This site poses a mixed chemical problem. Its β-strands expose hydrophobic side chains among arginines, lysines and a histidine, so a binder has to cover the nonpolar surface while accommodating the charges around it. The target is mL49, a large ribosomal subunit protein from the fungal family Hymenochaetaceae, and the binder is a nanobody. Every structure and binding outcome here is computed, not measured.

Target sequence: MFPSIATRQLATNTASSLRHLPYSVPRNSNGSLPVYSDIRNGGSRYLILLKNIKGDINTLRNDLASSLFEPGSDQTARLKAVIHRQDTIILTGGRWKQNVMDWLQQKGF

Starting nanobody: QVQLVESGGGLVQAGGSLRLSCAASGSLSSDNLMGWYRQAPGKQRDFLAVIVSDGGTIYADSVKGRFTISRDNAKNTAYLQMNSLKVEDTAVYYCAALDLDEPGTSYWGQGTQVTVSS

Predicted structure:
Amino acid sequence: MFPSIATRQLATNTASSLRHLPYSVPRNSNGSLPVYSDIRNGGSRYLILLKNIKGDINTLRNDLASSLFEPGSDQTARLKAVIHRQDTIILTGGRWKQNVMDWLQQKGF
Amino acid sequence: QVQLVESGGGLVQAGGSLRLSCAASGSLSSDNLMGWYRQAPGKQRDFLAVIVSDGGTIYADSVKGRFTISRDNAKNTAYLQMNSLKVEDTAVYYCAALDLDEPGTSYWGQGTQVTVSS
């Protein structure tokens, strides 16, 4: 009896991705990635918070800065990221919440 | 509840300077960021700068080098020093605060008018 290929492939990709990274981004209590956009109530969506980071936050910040967009692109040049405490990255430069969420999902988070 | 009160706006000649202040009162978490935004008539509210409670700062490229954000944690107050002002800096300037322990909880001041004349 063969287990589902889709189920086995998903489990393999997720485990492999998380094991090979020196950081992780656990989902919040709602099951969502902890990516929040800017100050609301009429504010711009240029400020993005990535919260609940575990492990090597410096490597995560560097991976984001180098691979969220194409190297040498205008977006890469505008991207600013600072680490706040050992669990939060604050990003500015664009309306990039979905880009960050997609980036995390591609890594298996 | 948290209240933000801006001050320091007014009329200034091009090339001049203004210092805006934003005092936070109430129950804002000690782990927060405070920031400045502006809105010219008919435009969206633009990000200018934020300062995190630990002193980290982020600036919009359009104001870097001319504007400086700072804070006094003991007074729970953020400041925006604006130098080399231009007519295009004319806007209502808003203070904002974000509670970093409660993501998605933000507060806004009522705004202060800054008018730069040629």
């Amino acid at each position: 009896m063969f287990p589902s290929i889709a189920t086995r492939q998903l489990a393999t990709n997720t485990a492999s991705s998380l094991r090979h990274l020196p950081y992780s981004v656990p989902r919040n209590s709602n099951g969502s990635l902890p990516v929040y956009s800017d100050i609301r109530n009429g504010g711009s969506r240029y400020l993005i918070l990535l919260k609940n980071i575990k492990g090597d936050i410096n490597t995560l910040r560097n991976d984001l800065a180098s691979s969220l967009f194409e190297p040498g692109s205008d977006q890469t040049a505008r991207l600013k990221a600072v680490i706040h405490r050992q669990d939060t990255i604050i990003l500015t430069g664009g309306r990039w919440k979905q880009n960050v969420m997609d980036w995390l999902q591609q890594k298996g988070f | 509840q948290v209240q933000l009160v801006e001050s320091g706006g007014g009329l200034v000649q091009a090339g001049g300077s203004l210092r805006l202040s934003c005092a936070a009162s109430g129950s804002l978490s000690s782990d927060n960021l405070m920031g400045w935004y502006r809105q010219a008539p008919g435009k969206q509210r633009d990000f200018l700068a934020v300062i995190v409670s630990d002193g980290g700062t982020i600036y919009a490229d359009s104001v870097k080098g001319r504007f400086t954000i700072s804070r006094d944690n003991a007074k729970n107050t953020a400041y925006l020093q604006m130098n080399s002002l231009k007519v295009e800096d004319t806007a209502v300037y808003y203070c904002a605060a974000l509670d970093l322990d409660e993501p998605g909880t933000s507060y806004w001041g009522q705004g202060t008018q800054v008018t730069v004349s040629s």

Numbering runs sequentially along each chain, without an antibody scheme. At the start, the binder's CDR1 and CDR2 meet the target's His84, and binder Asp31 forms a salt bridge with target Arg85. In CDR3, Leu98 and Leu100 lie against the target's Leu49. Every mutation is in the binder and is made on the incumbent, the best design so far.

## Trial 1: positions 53, 57 and 58

Ser53→Asp, Thr57→Ala and Ile58→Leu, all in CDR2, give a predicted gain. Ser53 only grazed the target's His84, whereas Asp53 forms a salt bridge with Arg85. Leu58 keeps isoleucine's contacts with target Val82 and Thr92 and adds Lys80 and Ile90. Position 57 has no consistent contact either way. Charge pairing and broader packing both plausibly help, though their shares are unknown. All three mutations carry forward.

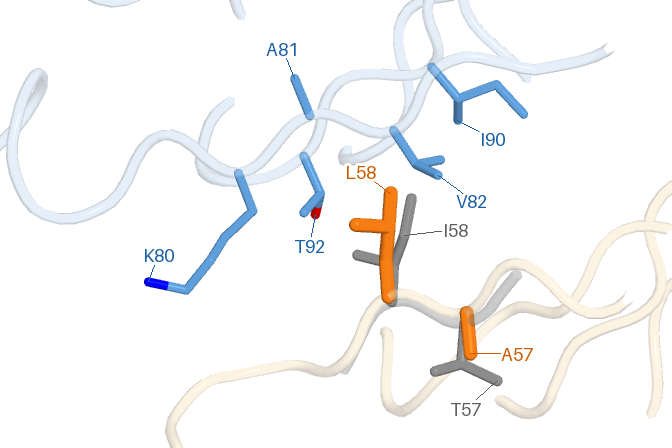
Ile58→Leu and Thr57→Ala, with old side chains in gray, new ones in orange, and target Lys80, Val82, Ile90 and Thr92 in blue. Each close-up shows one of several predicted models, with close polar atoms joined by dashes; the text counts only contacts that most of the models share.

## Trial 2: positions 30, 98 and 99

With Ser30→Gly, Leu98→Glu and Asp99→Glu, predicted affinity falls sharply, and no reliable pose emerges. Leu98 had packed against the target's Leu49, Ser30 had brushed Arg85, and Asp99 had no steady partner. With no new contacts to inspect, the cause is unclear.

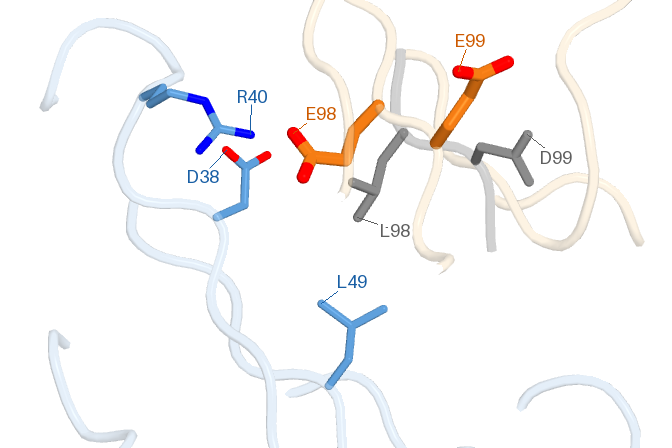
Leu98→Glu and Asp99→Glu with target Asp38, Arg40 and Leu49.

## Trial 3: positions 30 and 98

Ser30→Gly and Leu98→Glu are predicted to bind far worse, again without a settled pose. The mutation at 99 is therefore unnecessary for the loss. Glycine may loosen CDR1 just as CDR3 gives up a hydrophobic contact, but the two effects cannot be separated.

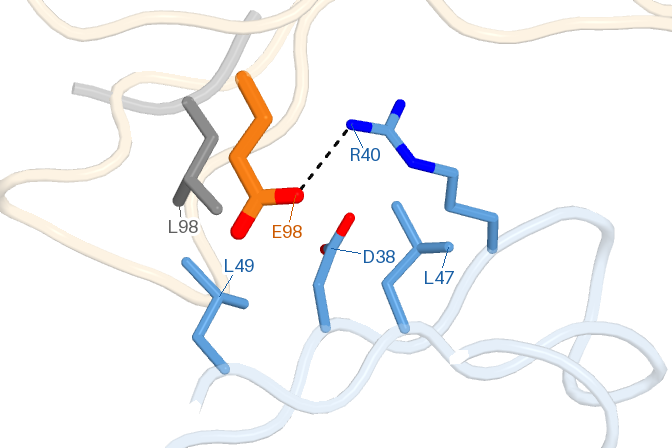
Leu98→Glu beside target Asp38, Arg40, Leu47 and Leu49.

## Trial 4: positions 53 and 58

Asp53→Trp and Leu58→Lys bring a large predicted loss, leaving the binder's placement uncertain. Tryptophan cannot replace the salt bridge to target Arg85, and lysine would put a positive charge on a largely nonpolar patch beside target Lys80.

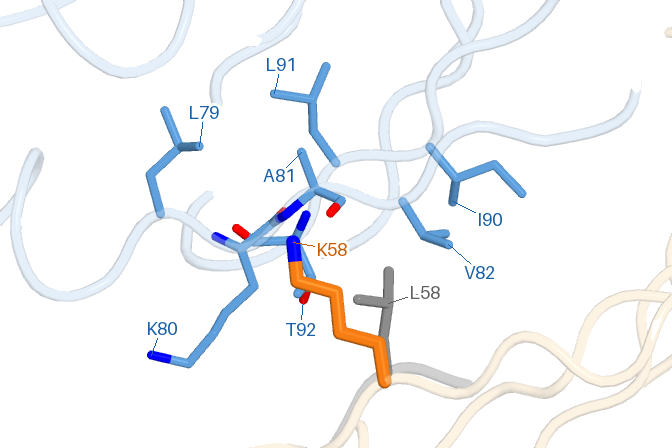
Leu58→Lys laid onto the incumbent's pose, with target Lys80, Val82, Ile90 and Thr92.

## Trial 5: positions 52, 58 and 103

Predicted affinity is much lower with Val52→Ala, Leu58→Glu and Pro103→Val, and no dependable complex forms. Val52 had rested on the target's His84, and Pro103 on Tyr36 and Lys51. Glutamate at 58 might pair with target Lys80, but covering Val82 and Ile90 with a carboxylate is probably costly.

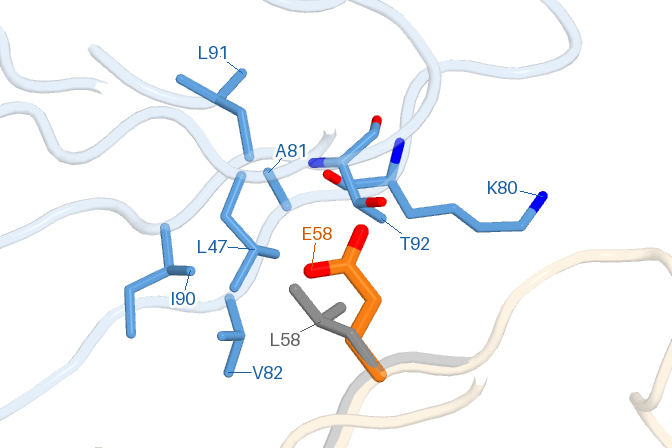
Leu58→Glu superposed on the incumbent's pose, near target Lys80, Val82 and Ile90.

## Trial 6: positions 54, 58 and 102

Asp54→Ser, Leu58→Val and Glu102→Asp are predicted to bind worse. Ser54 loses the hydrogen bond to the target's His84 and scarcely reaches it. Val58 still touches target Lys80, Val82 and Thr92 but falls short of Ile90, while position 102 remains without a steady contact. The shorter side chains at 54 and 58 are the likely causes.

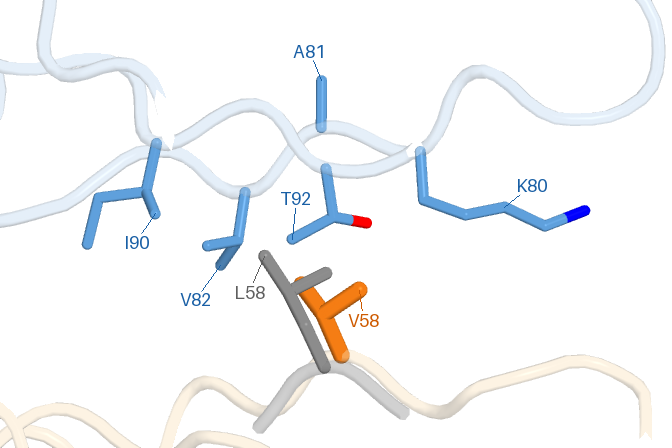
Leu58→Val with target Lys80, Val82, Ile90 and Thr92.

## Trial 7: positions 53, 58 and 100

For Asp53→His, Leu58→Tyr and Leu100→Arg, predicted affinity falls steeply and the pose is unresolved. The acid facing target Arg85 is gone, and tyrosine may be too bulky for leucine's place. Leu100 had packed on target Leu49 and made a backbone hydrogen bond to Lys51, whose charge could repel arginine.

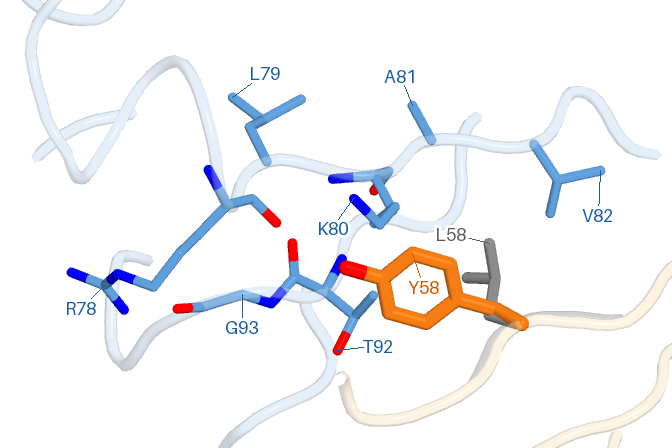
Leu58→Tyr laid onto the incumbent's pose, with target Lys80, Val82 and Thr92.

## Trial 8: positions 53 and 98

Asp53→Gln with Leu98→Pro produces a large predicted loss and no trustworthy pose. Glutamine can hydrogen-bond but lacks the charge that paired with target Arg85. Proline replaces a side chain that lay on target Leu49 and may also distort the base of CDR3.

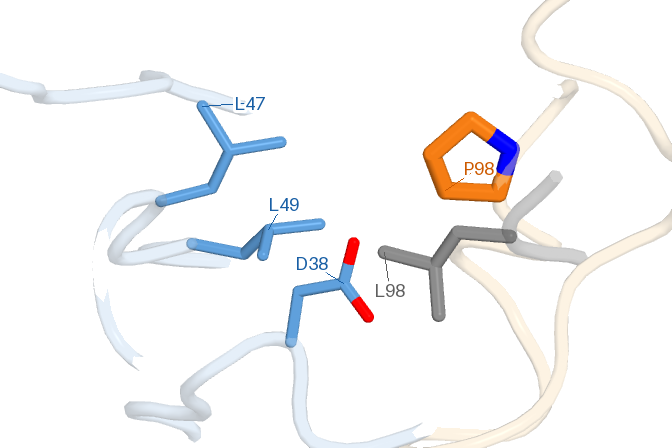
Leu98→Pro near target Asp38, Leu47 and Leu49.

## Trial 9: positions 58 and 98

The variant with Leu58→Trp and Leu98→Asn is predicted to bind much worse and cannot be placed with confidence. Tryptophan may overcrowd the patch around target Val82, while asparagine gives up leucine's packing on Leu49 with no evident compensation.

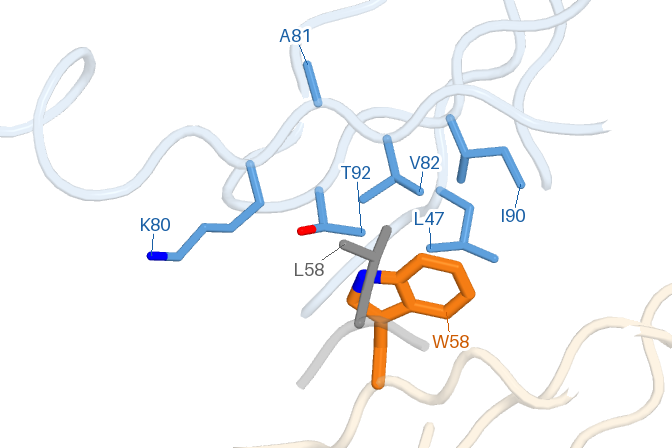
Leu58→Trp with target Lys80, Val82, Ile90 and Thr92.

## Trial 10: positions 52 and 100

Val52→Lys and Leu100→Asp leave predicted affinity far lower, with no clear binding mode. Both replace nonpolar contacts, on target His84 and Leu49 respectively, with charges that may be hard to bury. Lysine would also sit near target Arg85.

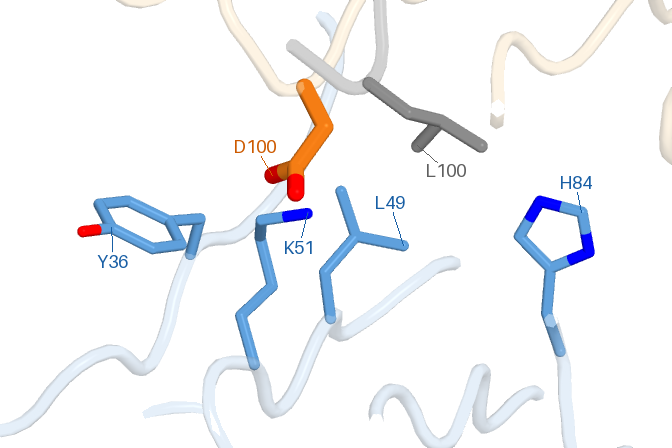
Leu100→Asp superposed on the incumbent's pose, with target Tyr36, Leu49, Lys51 and His84.

## Trial 11: positions 103 and 106

Predicted affinity falls heavily with Pro103→Tyr and Ser106→Leu, and the pose becomes unreliable. Pro103 had packed against target Tyr36 and Lys51, while Ser106 only skimmed Ile39. Losing proline's rigidity or adding bulk could disturb CDR3, though the contacts do not settle this.

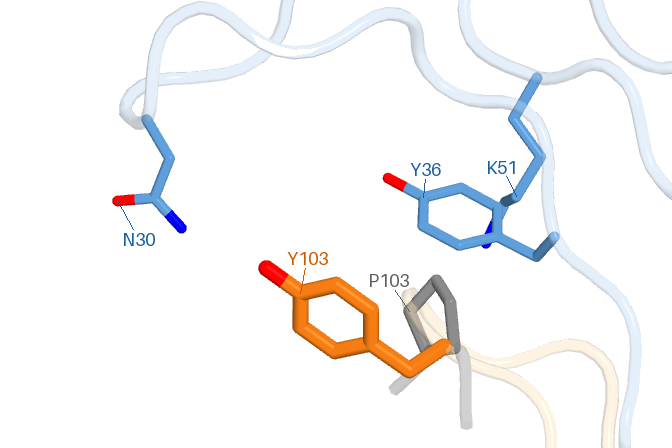
Pro103→Tyr near target Asn30, Tyr36 and Lys51.

## Trial 12: positions 33 and 53

Leu33→Trp and Asp53→Tyr give a large predicted loss without a credible pose. Leu33 had fitted against target Leu47 and Ile90, where an indole may lack room. Tyrosine also forfeits the salt bridge to target Arg85.

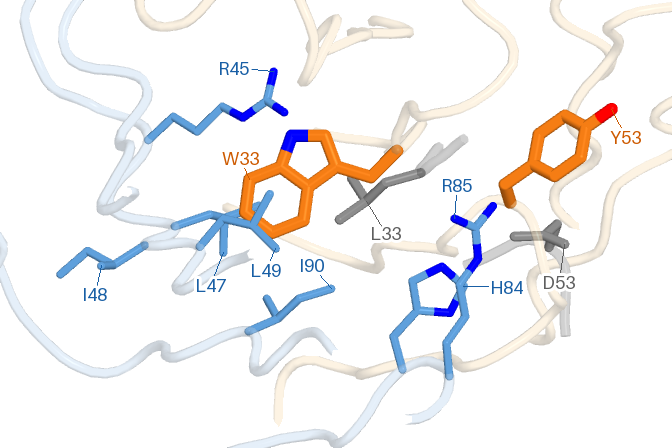
Leu33→Trp and Asp53→Tyr with target Leu47, His84, Arg85 and Ile90.

## Trial 13: positions 98 and 100

With Leu98→Ile and Leu100→His, predicted affinity is essentially unchanged. Both positions leave the target's Leu49, and Ile98 merely grazes Ile39. His100 keeps the backbone hydrogen bond to target Lys51, packs on Lys51, His84, Arg85 and Thr88, and hydrogen-bonds to Arg85. Binder Asp101 takes over the Arg85 salt bridge from Asp53. The exchanges seem to cancel, suggesting that Leu49 packing is replaceable. The incumbent stays.

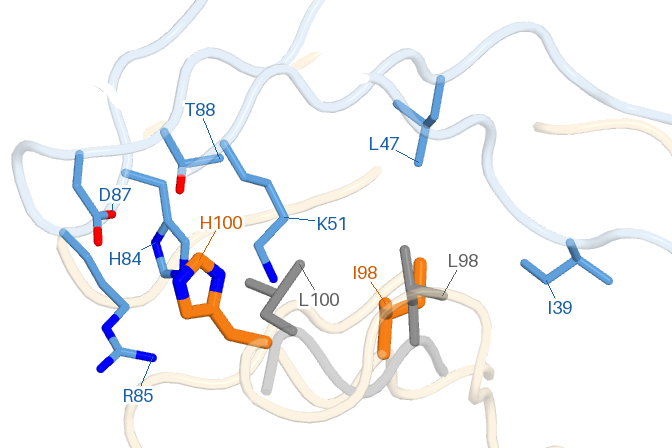
Leu100→His and Leu98→Ile with target Ile39, Lys51, His84, Arg85 and Thr88.

## Trial 14: positions 31 and 98

Asp31→Leu and Leu98→Ala are predicted to bind far worse, and no stable placement is found. Leucine can make neither Asp31's hydrogen bond to target His84 nor its salt bridge to Arg85. Alanine removes most of the side chain that met target Leu49.

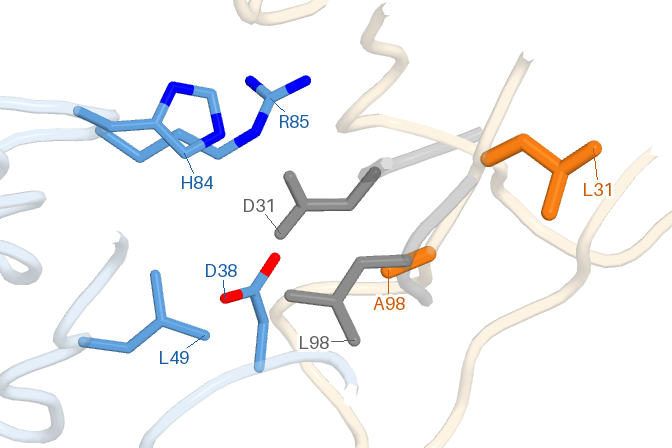
Asp31→Leu and Leu98→Ala laid onto the incumbent's pose, with target Asp38, Leu49, His84 and Arg85.

## Trial 15: positions 98 and 106

Predicted affinity rises greatly with Leu98→Glu and Ser106→Asp. The pose shifts, and Glu98 trades the target's Leu49 for salt bridges with Arg40 and Arg45, despite the like charge of nearby Asp38. Asp106 packs on target Arg40, where serine had only brushed Ile39. Binder Ser30 gains a backbone hydrogen bond to target Arg85, and binder Tyr37 settles against target Asn41 and Arg45, while binder Leu33 loses its packing.

The same glutamate appeared in the large predicted losses of trials 2 and 3, so its effect depends on context. It may need Asp106, Ser30 or both to reach this pose. Both mutations enter the incumbent.

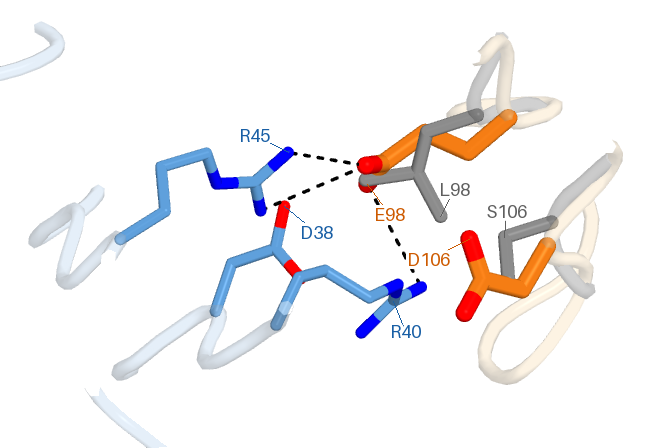
Leu98→Glu and Ser106→Asp with target Asp38, Arg40 and Arg45, the old binder laid onto the new pose.

## Trial 16: positions 31, 58 and 104

Asp31→Ser, Leu58→Lys and Gly104→Ile cause a large predicted loss and leave the pose undetermined. Serine cannot form a salt bridge with target Arg85, and lysine again brings charge to the patch around Val82. Gly104 had only skimmed target Arg40, but isoleucine could restrict the loop.

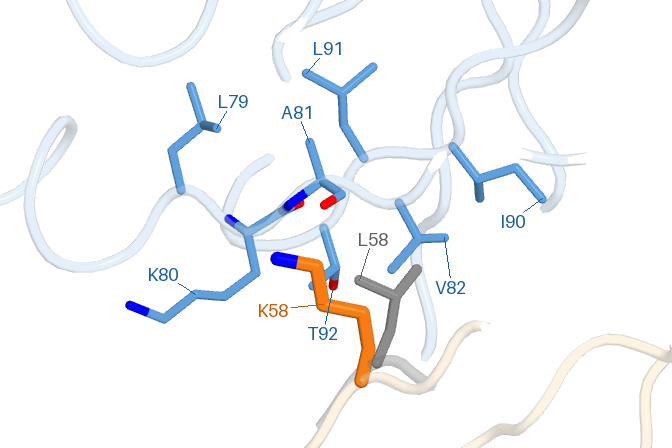
Leu58→Lys superposed on the incumbent's pose, with target Lys80, Ala81, Val82, Ile90 and Thr92.

## Trial 17: positions 30 and 54

Predicted affinity is lower with Ser30→Gly and Asp54→Asn. Gly30 loses the backbone hydrogen bond to target Arg85. Asp54 had hydrogen-bonded to target His84 and the Arg85 backbone, whereas Asn54 bonds to the backbone of Ile83. Binder Asp53 also loses its salt bridge, so the polar network seems to rearrange unfavorably. The incumbent stays.

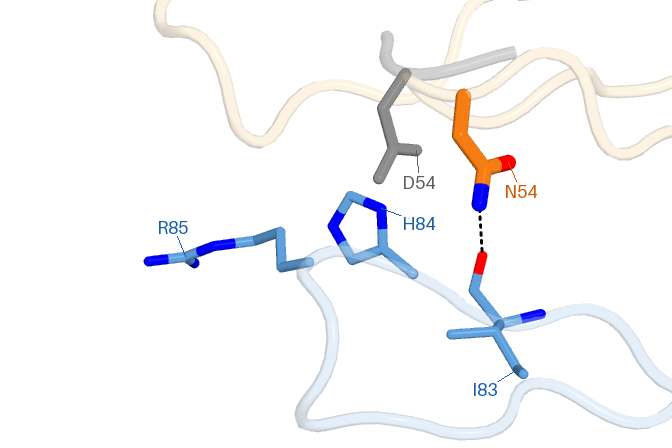
Asp54→Asn with target Ile83, His84 and Arg85.

## What the target wants

The best design comes from trial 15 and is predicted to bind far better than the start, with a confidently modelled interface. It carries Ser53→Asp, Thr57→Ala, Ile58→Leu, Leu98→Glu and Ser106→Asp.

Final nanobody: QVQLVESGGGLVQAGGSLRLSCAASGSLSSDNLMGWYRQAPGKQRDFLAVIVDDGGALYADSVKGRFTISRDNAKNTAYLQMNSLKVEDTAVYYCAAEDLDEPGTDYWGQGTQVTVSS

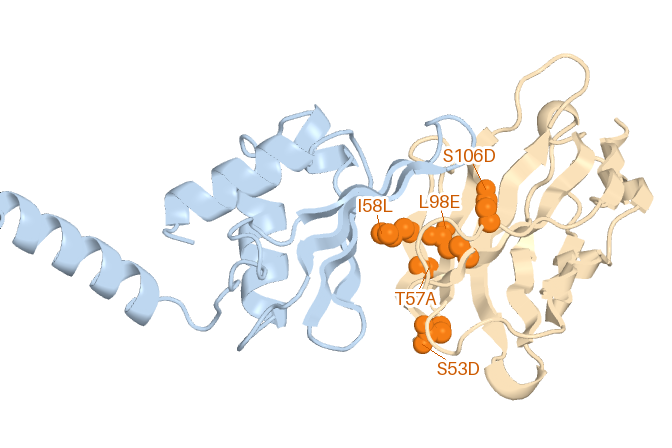
The final complex, with the target in pale blue, the binder in pale orange and the mutated side chains as orange spheres.

The predictions favor two acidic groups of residues with a hydrophobic contact between them. Binder Asp31, Asp53 and Asp54 engage the target's His84 and Arg85, supported by the Ser30 backbone bond and by Val52 and Leu100 packing on His84. Binder Glu98 pairs with target Arg40 and Arg45, with Asp106 lying against Arg40 and framework Tyr37 and Phe47 against Arg45. Position 58 suits a medium aliphatic side chain, leucine, spanning target Lys80, Ala81, Val82, Ile90 and Thr92.

The predictions argue against neutralizing the aspartates at 31, 53 and 54, putting glycine at 30, or making position 58 charged, aromatic or shorter. Because mutations always came in groups, these preferences are inferences, and the acids at 98 and 106 are best kept together.